Substitutions in a minibinder against an Actinomycetaceae phosphodiesterase

The surface covered by the binder on this Actinomycetaceae phosphodiesterase consisted mostly of beta strands, bordered by loops and a short stretch of helix. The binder was a 76-residue minibinder, and each candidate was made from the best design so far, the incumbent, and compared with it. All structures and binding outcomes described here were computed, and none was measured.

Target sequence: MDTWKRIDRTGFYPQVVKRALRRALGGEAPVASLCQVDAAFDRGSVFRHLTVATLTRDCVVQLHVDELEDGGASVATSIHRSADIAGYSTMEILDDPQRARGLSEITVAVDLRGARRIELEPAHCDDPDCAADHGYTAQSFPDDLSIRVSAAADGEDVLAEAEEFVEALAALMGVRGG

Starting binder sequence: RKGLHIRARFADPEARGRIARPAAVYLELRDARNRVLRSGTVVIPEDESGEPADYDEVQRDPDFQRLYRELERLAR

Predicted complex (target, then binder):
Amino acid sequence: MDTWKRIDRTGFYPQVVKRALRRALGGEAPVASLCQVDAAFDRGSVFRHLTVATLTRDCVVQLHVDELEDGGASVATSIHRSADIAGYSTMEILDDPQRARGLSEITVAVDLRGARRIELEPAHCDDPDCAADHGYTAQSFPDDLSIRVSAAADGEDVLAEAEEFVEALAALMGVRGG
Amino acid sequence: RKGLHIRARFADPEARGRIARPAAVYLELRDARNRVLRSGTVVIPEDESGEPADYDEVQRDPDFQRLYRELERLAR
């Protein structure tokens, strides 16, 4: 399945996400992609988050899309050349290791040296009677790529996509296979 | 200031908080570099309604609450 269809499958503002990714790619073709939807729960509110990781021939592109309290969304984009990656690691869980099968989970972590992301939080006063709109505060964090995929949570198809992503990542890093 | 944060992950193949059952909900405690330090899974079972779960149901689930509070304690 190609990158654009994976983004459509998320149902997470796909036209916004695709536009941001096209801009970040600058005409380069995507080689592999992985999408992950998650949520943060804060004071009874829920804010959904989408991570899109895309590999090109020589770059890692990462998008973070966050839902905002007012019904809007923020899109943060980072681009890293493969030469700027400090390293990556994977972990696999196997349910039937004696038969070299039963892959049930993959975790991929990529050390994106110097990467930062910006996250918005609603600004609030602590007065429970205050109805004022206080806007947003922003924080900047170091941002490594970390994706965990399991057959139980994500389905076998997404787990297979994670395997393909790991193979493409290995090729990007210039290890002997690539 | 917080360097540690808690994130919930689950499949949401339909937009906007309709979570197919049964579903694993992964709670992850992450550090400032976005690495997972601790995690656990809560399974949201099917119910008799046949409807997807929403985020309010996830938040109210007793096992979700228990795991979330455990991760908050570890974040201190």

In the starting model, the binder's first strand paired with the target through a backbone hydrogen bond from Ala8 to target Ala39. Binder Arg7, Arg9 and Arg33 formed salt bridges with target Asp38, Asp154 and Asp144, respectively. Binder Ala8, Phe10, Tyr55, Gln59 and Phe64 gathered around target Phe41.

The first candidate combined R9D and R16Y, and the predicted result was a loss of binding relative to the incumbent. Binder Arg9 had lain against target Gln36 and Asp38 while pairing with Asp154, whereas Arg16, in a binder loop, had no consistent contact. The candidate could not be placed reliably on the target. An aspartate facing those acidic residues would probably be repelled, although the two substitutions were not separated.

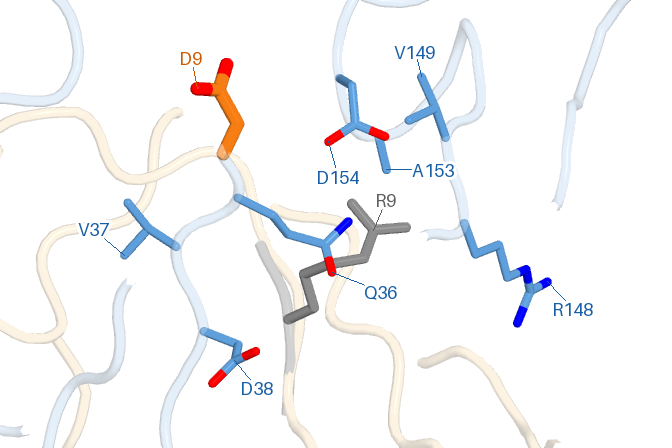
R9D is overlaid on the earlier pose near target Gln36, Asp38, Arg148 and Asp154, with the old side chain gray, the new one orange and target residues blue. In every panel, a dashed line is a polar contact in that particular model; some don't hold up in repeat predictions, and the text doesn't count them.

Against the incumbent, R9N, F10K and F64W together were predicted to make a poorer binder. Again no dependable pose emerged. Asparagine lacked the charge for the salt bridge to target Asp154, lysine replaced a ring that had rested on target Ala39 and Phe41, and tryptophan added bulk where the binder's second helix met Phe41. Any of these could have contributed, and the starting design was kept.

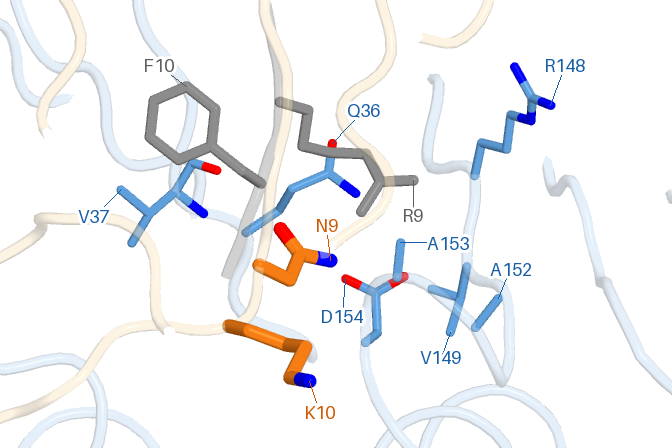
R9N and F10K are overlaid on the earlier pose near target Gln36, Arg148, Ala153 and Asp154.

Binding was next evaluated for Q59R, which neither helped nor hurt appreciably in the prediction. On the binder's first helix, Gln59 had touched target Phe41 and Gly44. Arginine preserved that packing and added a hydrogen bond to the Gly44 backbone, while the backbones of binder Ala11 and Ala15 gained bonds to target Ala153 and Arg48. These additions brought no clear advantage, and the substitution was not adopted.

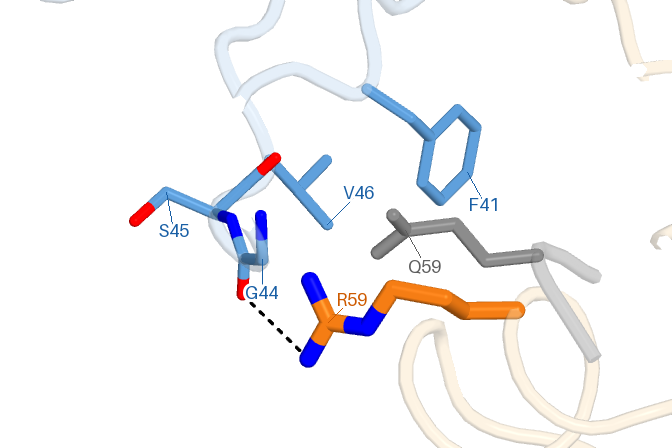
Q59R is shown beside target Phe41, Gly44, Ser45 and Val46.

In the computational screen, A20P, R35L and Q59R together were predicted to strengthen binding greatly. Binder position 20, in a loop, had no regular target contact as either alanine or proline. In another loop, Leu35 grazed target Thr107 and Ser146, where Arg35 had made no lasting contact, and Arg59 behaved as before. Since Q59R alone had been neutral, the gain probably involved the loop substitutions, perhaps through stiffening by proline or a better fit of leucine, but the contacts did not settle this. All three were carried forward in the new incumbent.

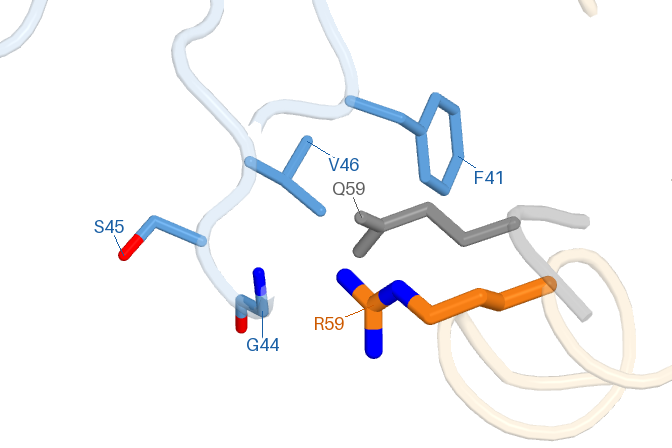
Q59R in the combined candidate is shown with target Phe41, Gly44, Ser45 and Val46.

Introduced into that incumbent, E28K produced a large loss in predicted binding. Glu28, on the binder's second strand, had been just within reach of target Arg148, and the lysine variant had no reliable pose. The charge reversal likely turned attraction into repulsion, suggesting that even a marginal contact could constrain charge. Glu28 was retained.

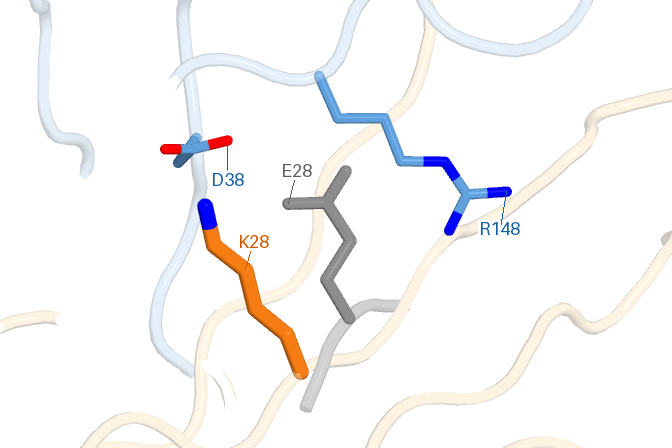
E28K is shown with target Asp38 and Arg148.

With A11R in place, the binder was expected to bind the target better. Ala11, in the loop after the binder's first strand, had no persistent contact, while arginine brushed target Ala151, Ala152 and Ala153. Such light contact explained little. Attraction toward nearby target Asp154 was conceivable, though no salt bridge appeared. This candidate became the incumbent.

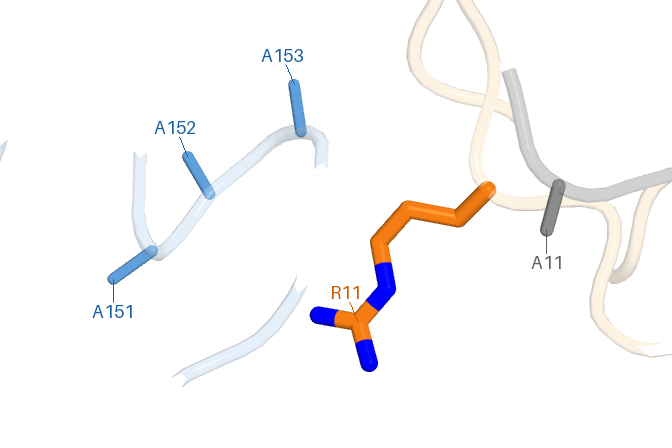
A11R is shown next to target Ala151, Ala152 and Ala153.

Binding was then examined for A32P, R33L and F64L, and the computed result was a large loss. Binder loop residues Ala32 and Arg33 had both rested on target Pro142, with Arg33 also pairing with Asp144. Pro32 made only glancing contact, and Leu33 touched both target residues but could not form the salt bridge. Binder Leu64 still met target Phe41, although binder Tyr55 lost that ring and gained contact with target Arg48. The missing charge pair was a plausible cause, but no substitution was isolated and none was kept.

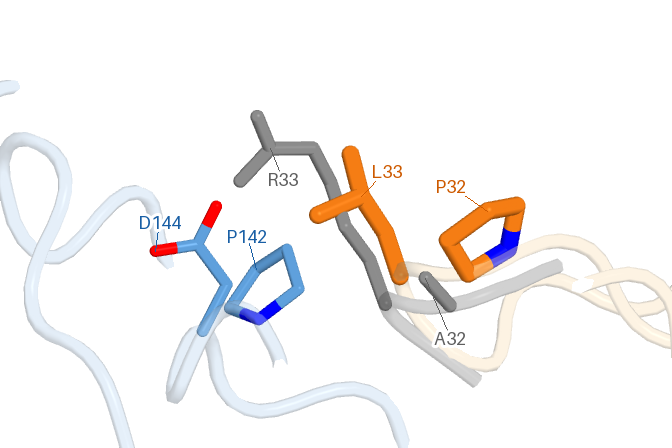
R33L and A32P are shown with target Pro142 and Asp144.

Compared with the incumbent, R7I was predicted to give a much poorer binder. On the binder's first strand, Arg7 had lain across target Asp38 and Ala40 and formed a salt bridge with Asp38. Isoleucine kept only the packing against Asp38, and binder Tyr26 lost its hydrogen bond to the backbone of target Ala152. A nonpolar side chain beside the carboxylate apparently could not replace an opposite charge, so Arg7 stayed.

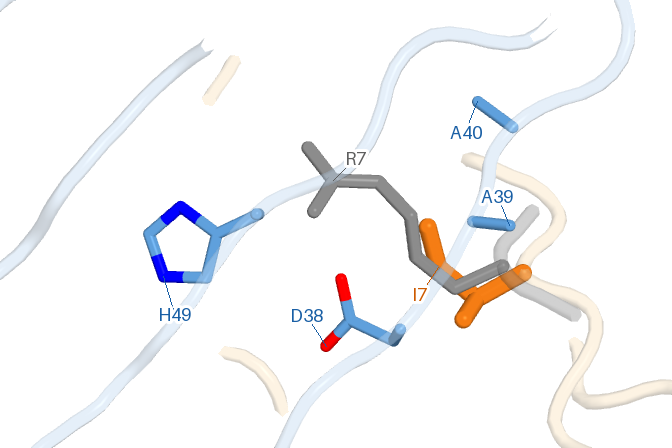
R7I is shown with target Asp38, Ala39, Ala40 and His49.

The next evaluation covered R7Y, R33D and N34G, which together hurt modelled binding severely. Binder Tyr7 preserved contact with target Asp38 and Ala40 but gave up the salt bridge. In the binder loop, Asp33 put a negative charge near target Asp144, and Gly34 only skimmed target Ser146, to which the Asn34 backbone had been hydrogen bonded. The result fitted a need for positive charge at positions 7 and 33, without showing each one's share. The incumbent stood.

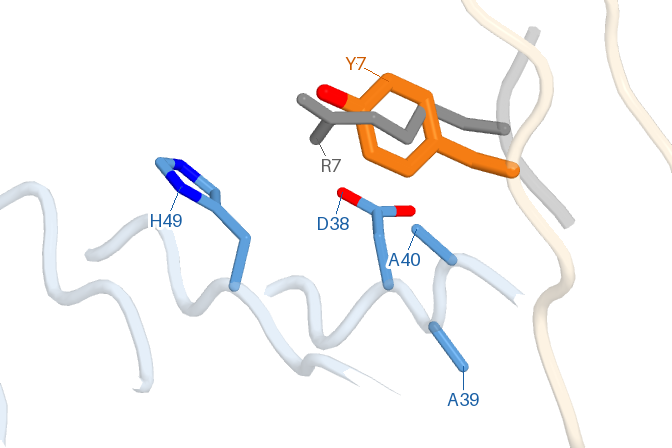
R7Y is shown with target Asp38, Ala39, Ala40 and His49.

In the screen, F10L with R59K was predicted to weaken binding. Binder Leu10 no longer held the contacts that phenylalanine had made with target Ala39 and Phe41, and neighbouring Arg9 stopped packing against target Asp38. Binder Lys59 still touched Phe41 and bonded to the backbone of target Gly44, whereas Arg59 in this incumbent had bonded to that of Arg43. The lost ring seemed the likelier cause, though the pair could not establish it. Neither substitution was retained.

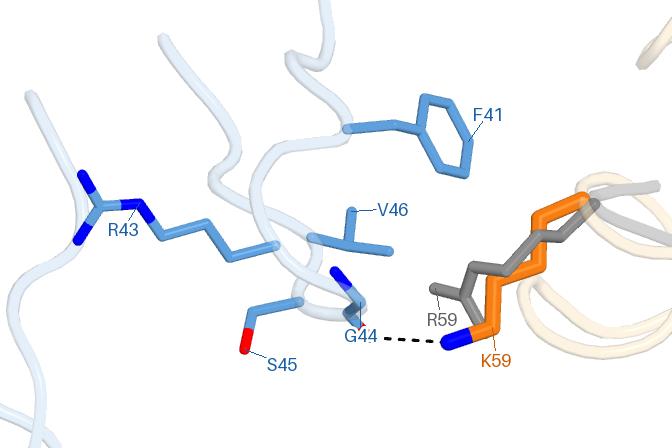
R59K is shown near target Phe41, Arg43 and Gly44.

Introduced together, A15E, L35R and R59A produced a large drop in computed binding. Binder Glu15 lost the loop backbone bond that Ala15 had made to target Arg48. The restored Arg35 grazed target Ser146 but not Thr107, and nearby binder Ala32 came away from target Pro142. Binder Ala59 kept only its contact with target Phe41. Undoing R35L may have surrendered some of the earlier gain, but the effects were entangled, and the candidate was dropped.

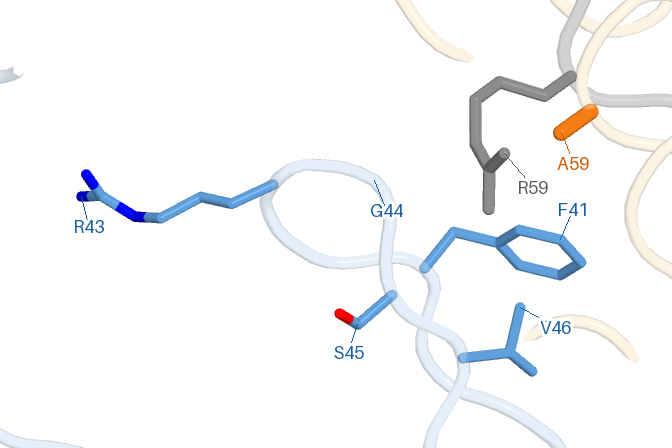
R59A is shown near target Phe41, Arg43 and Gly44.

With A15P and R16D in place, the binder was predicted to bind better. Binder Pro15 preserved the backbone hydrogen bond to target Arg48, and position 16 had no stable contact before or after, so the contacts did not explain the gain. Proline may have steadied the loop, or aspartate may have improved the local charge balance. Both substitutions entered the incumbent.

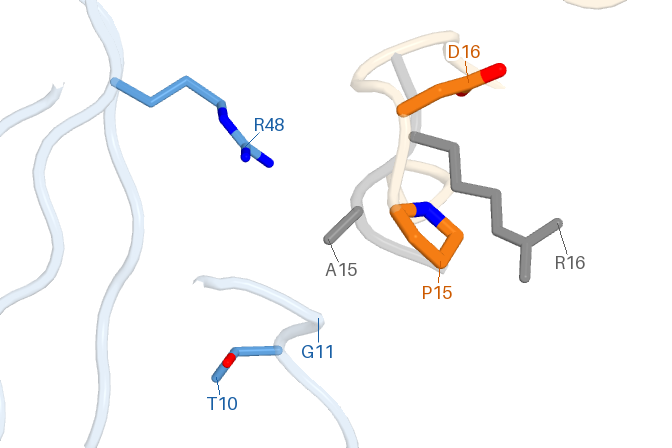
A15P and R16D are shown with target Thr10, Gly11 and Arg48.

F10L was then examined alone, and the predicted result was a loss relative to the incumbent. Leucine gave up the first strand's side-chain contacts from this position to target Ala39 and Phe41, and only brushed Ala153. Binder Arg9, Pro15 and Val58 also lost contacts with target Asp38, Arg48 and Phe41, respectively. Hydrophobicity alone seemed insufficient here, with the reach and flat face of phenylalanine better suited to the patch. Phe10 was kept.

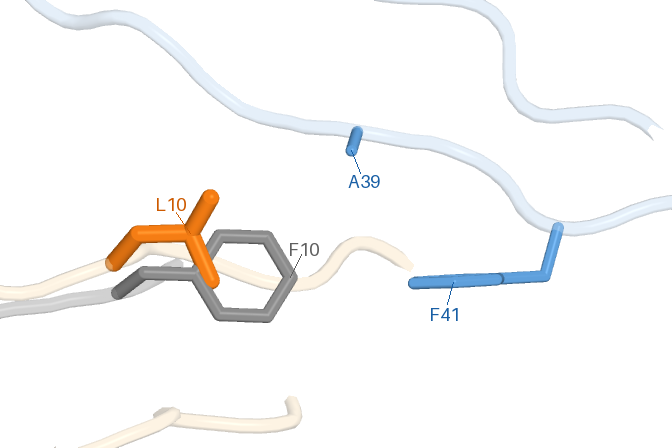
F10L is shown with target Ala39 and Phe41.

Against the incumbent, R30Y was predicted to leave a far poorer binder. Arg30, on the binder's second strand, had formed a salt bridge with target Asp38, while tyrosine found no consistent partner. Binder Arg7 also lost its own bridge to Asp38 and its contact with Ala40, and Pro15 lost its bond to target Arg48. The two arginines therefore appeared to work together around the same carboxylate, and Arg30 remained.

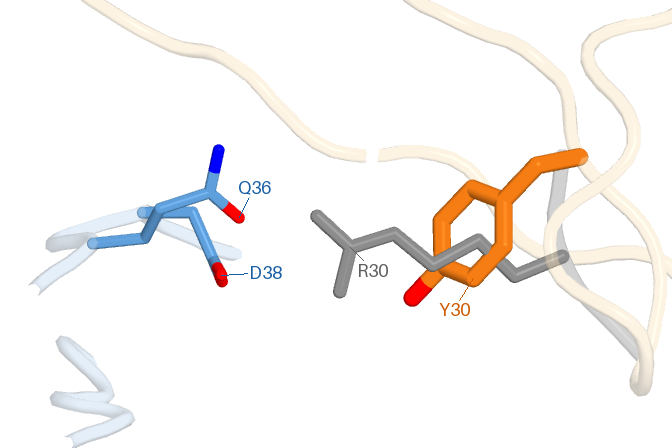
R30Y is shown with target Gln36 and Asp38.

Binding was evaluated for R59H, which left the prediction about the same. Histidine stayed against target Phe41 but lost arginine's packing and hydrogen bond at Gly44. The bond from binder Pro15 to target Arg48 and the contact of binder Val58 with Phe41 also disappeared, suggesting that those losses alone had not caused the setbacks with F10L and R30Y. The incumbent kept Arg59.

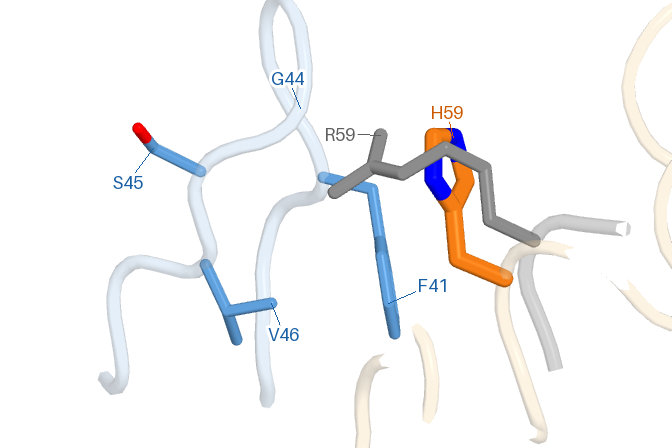
R59H is shown with target Phe41, Gly44, Ser45 and Val46.

The best design overall carried A11R, A15P, R16D, A20P, R35L and Q59R. It was predicted to bind far better than the starting design, and its interface was modelled with confidence.

Final binder sequence: RKGLHIRARFRDPEPDGRIPRPAAVYLELRDARNLVLRSGTVVIPEDESGEPADYDEVRRDPDFQRLYRELERLAR

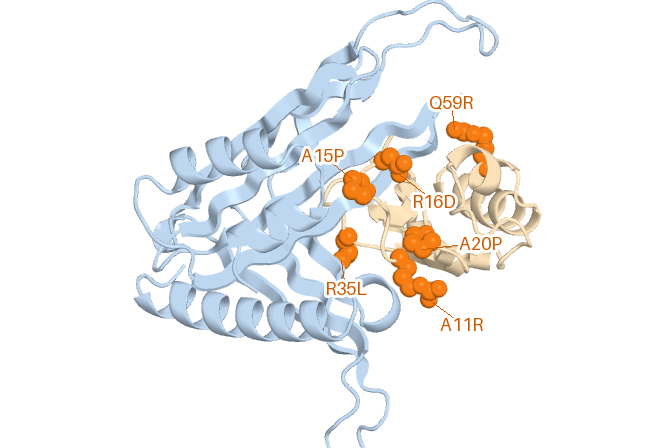
The final complex is shown with the target pale blue, the binder pale orange and the side chains that differ from the start as orange spheres.

The predictions favored a binder that paired its first strand with target Ala39 and matched the surrounding charges. The clearest evidence supported binder Arg7 and Arg30 at target Asp38, and binder Glu28 near target Arg148. Binder Arg9 at Asp154 and Arg33 at Asp144 were supported only by combined substitutions. Around target Phe41, binder position 10 favored phenylalanine over leucine, with Tyr55 and Phe64 adding aromatic packing, while position 59 tolerated glutamine, arginine or histidine. Every predicted gain included a loop substitution with little or no new contact: Arg11 alone, Pro15 with Asp16, and Pro20 and Leu35 alongside Arg59. The changes to avoid, on these predictions, were removing the arginines that met target aspartates, placing like charges opposite each other, and giving up the ring at position 10.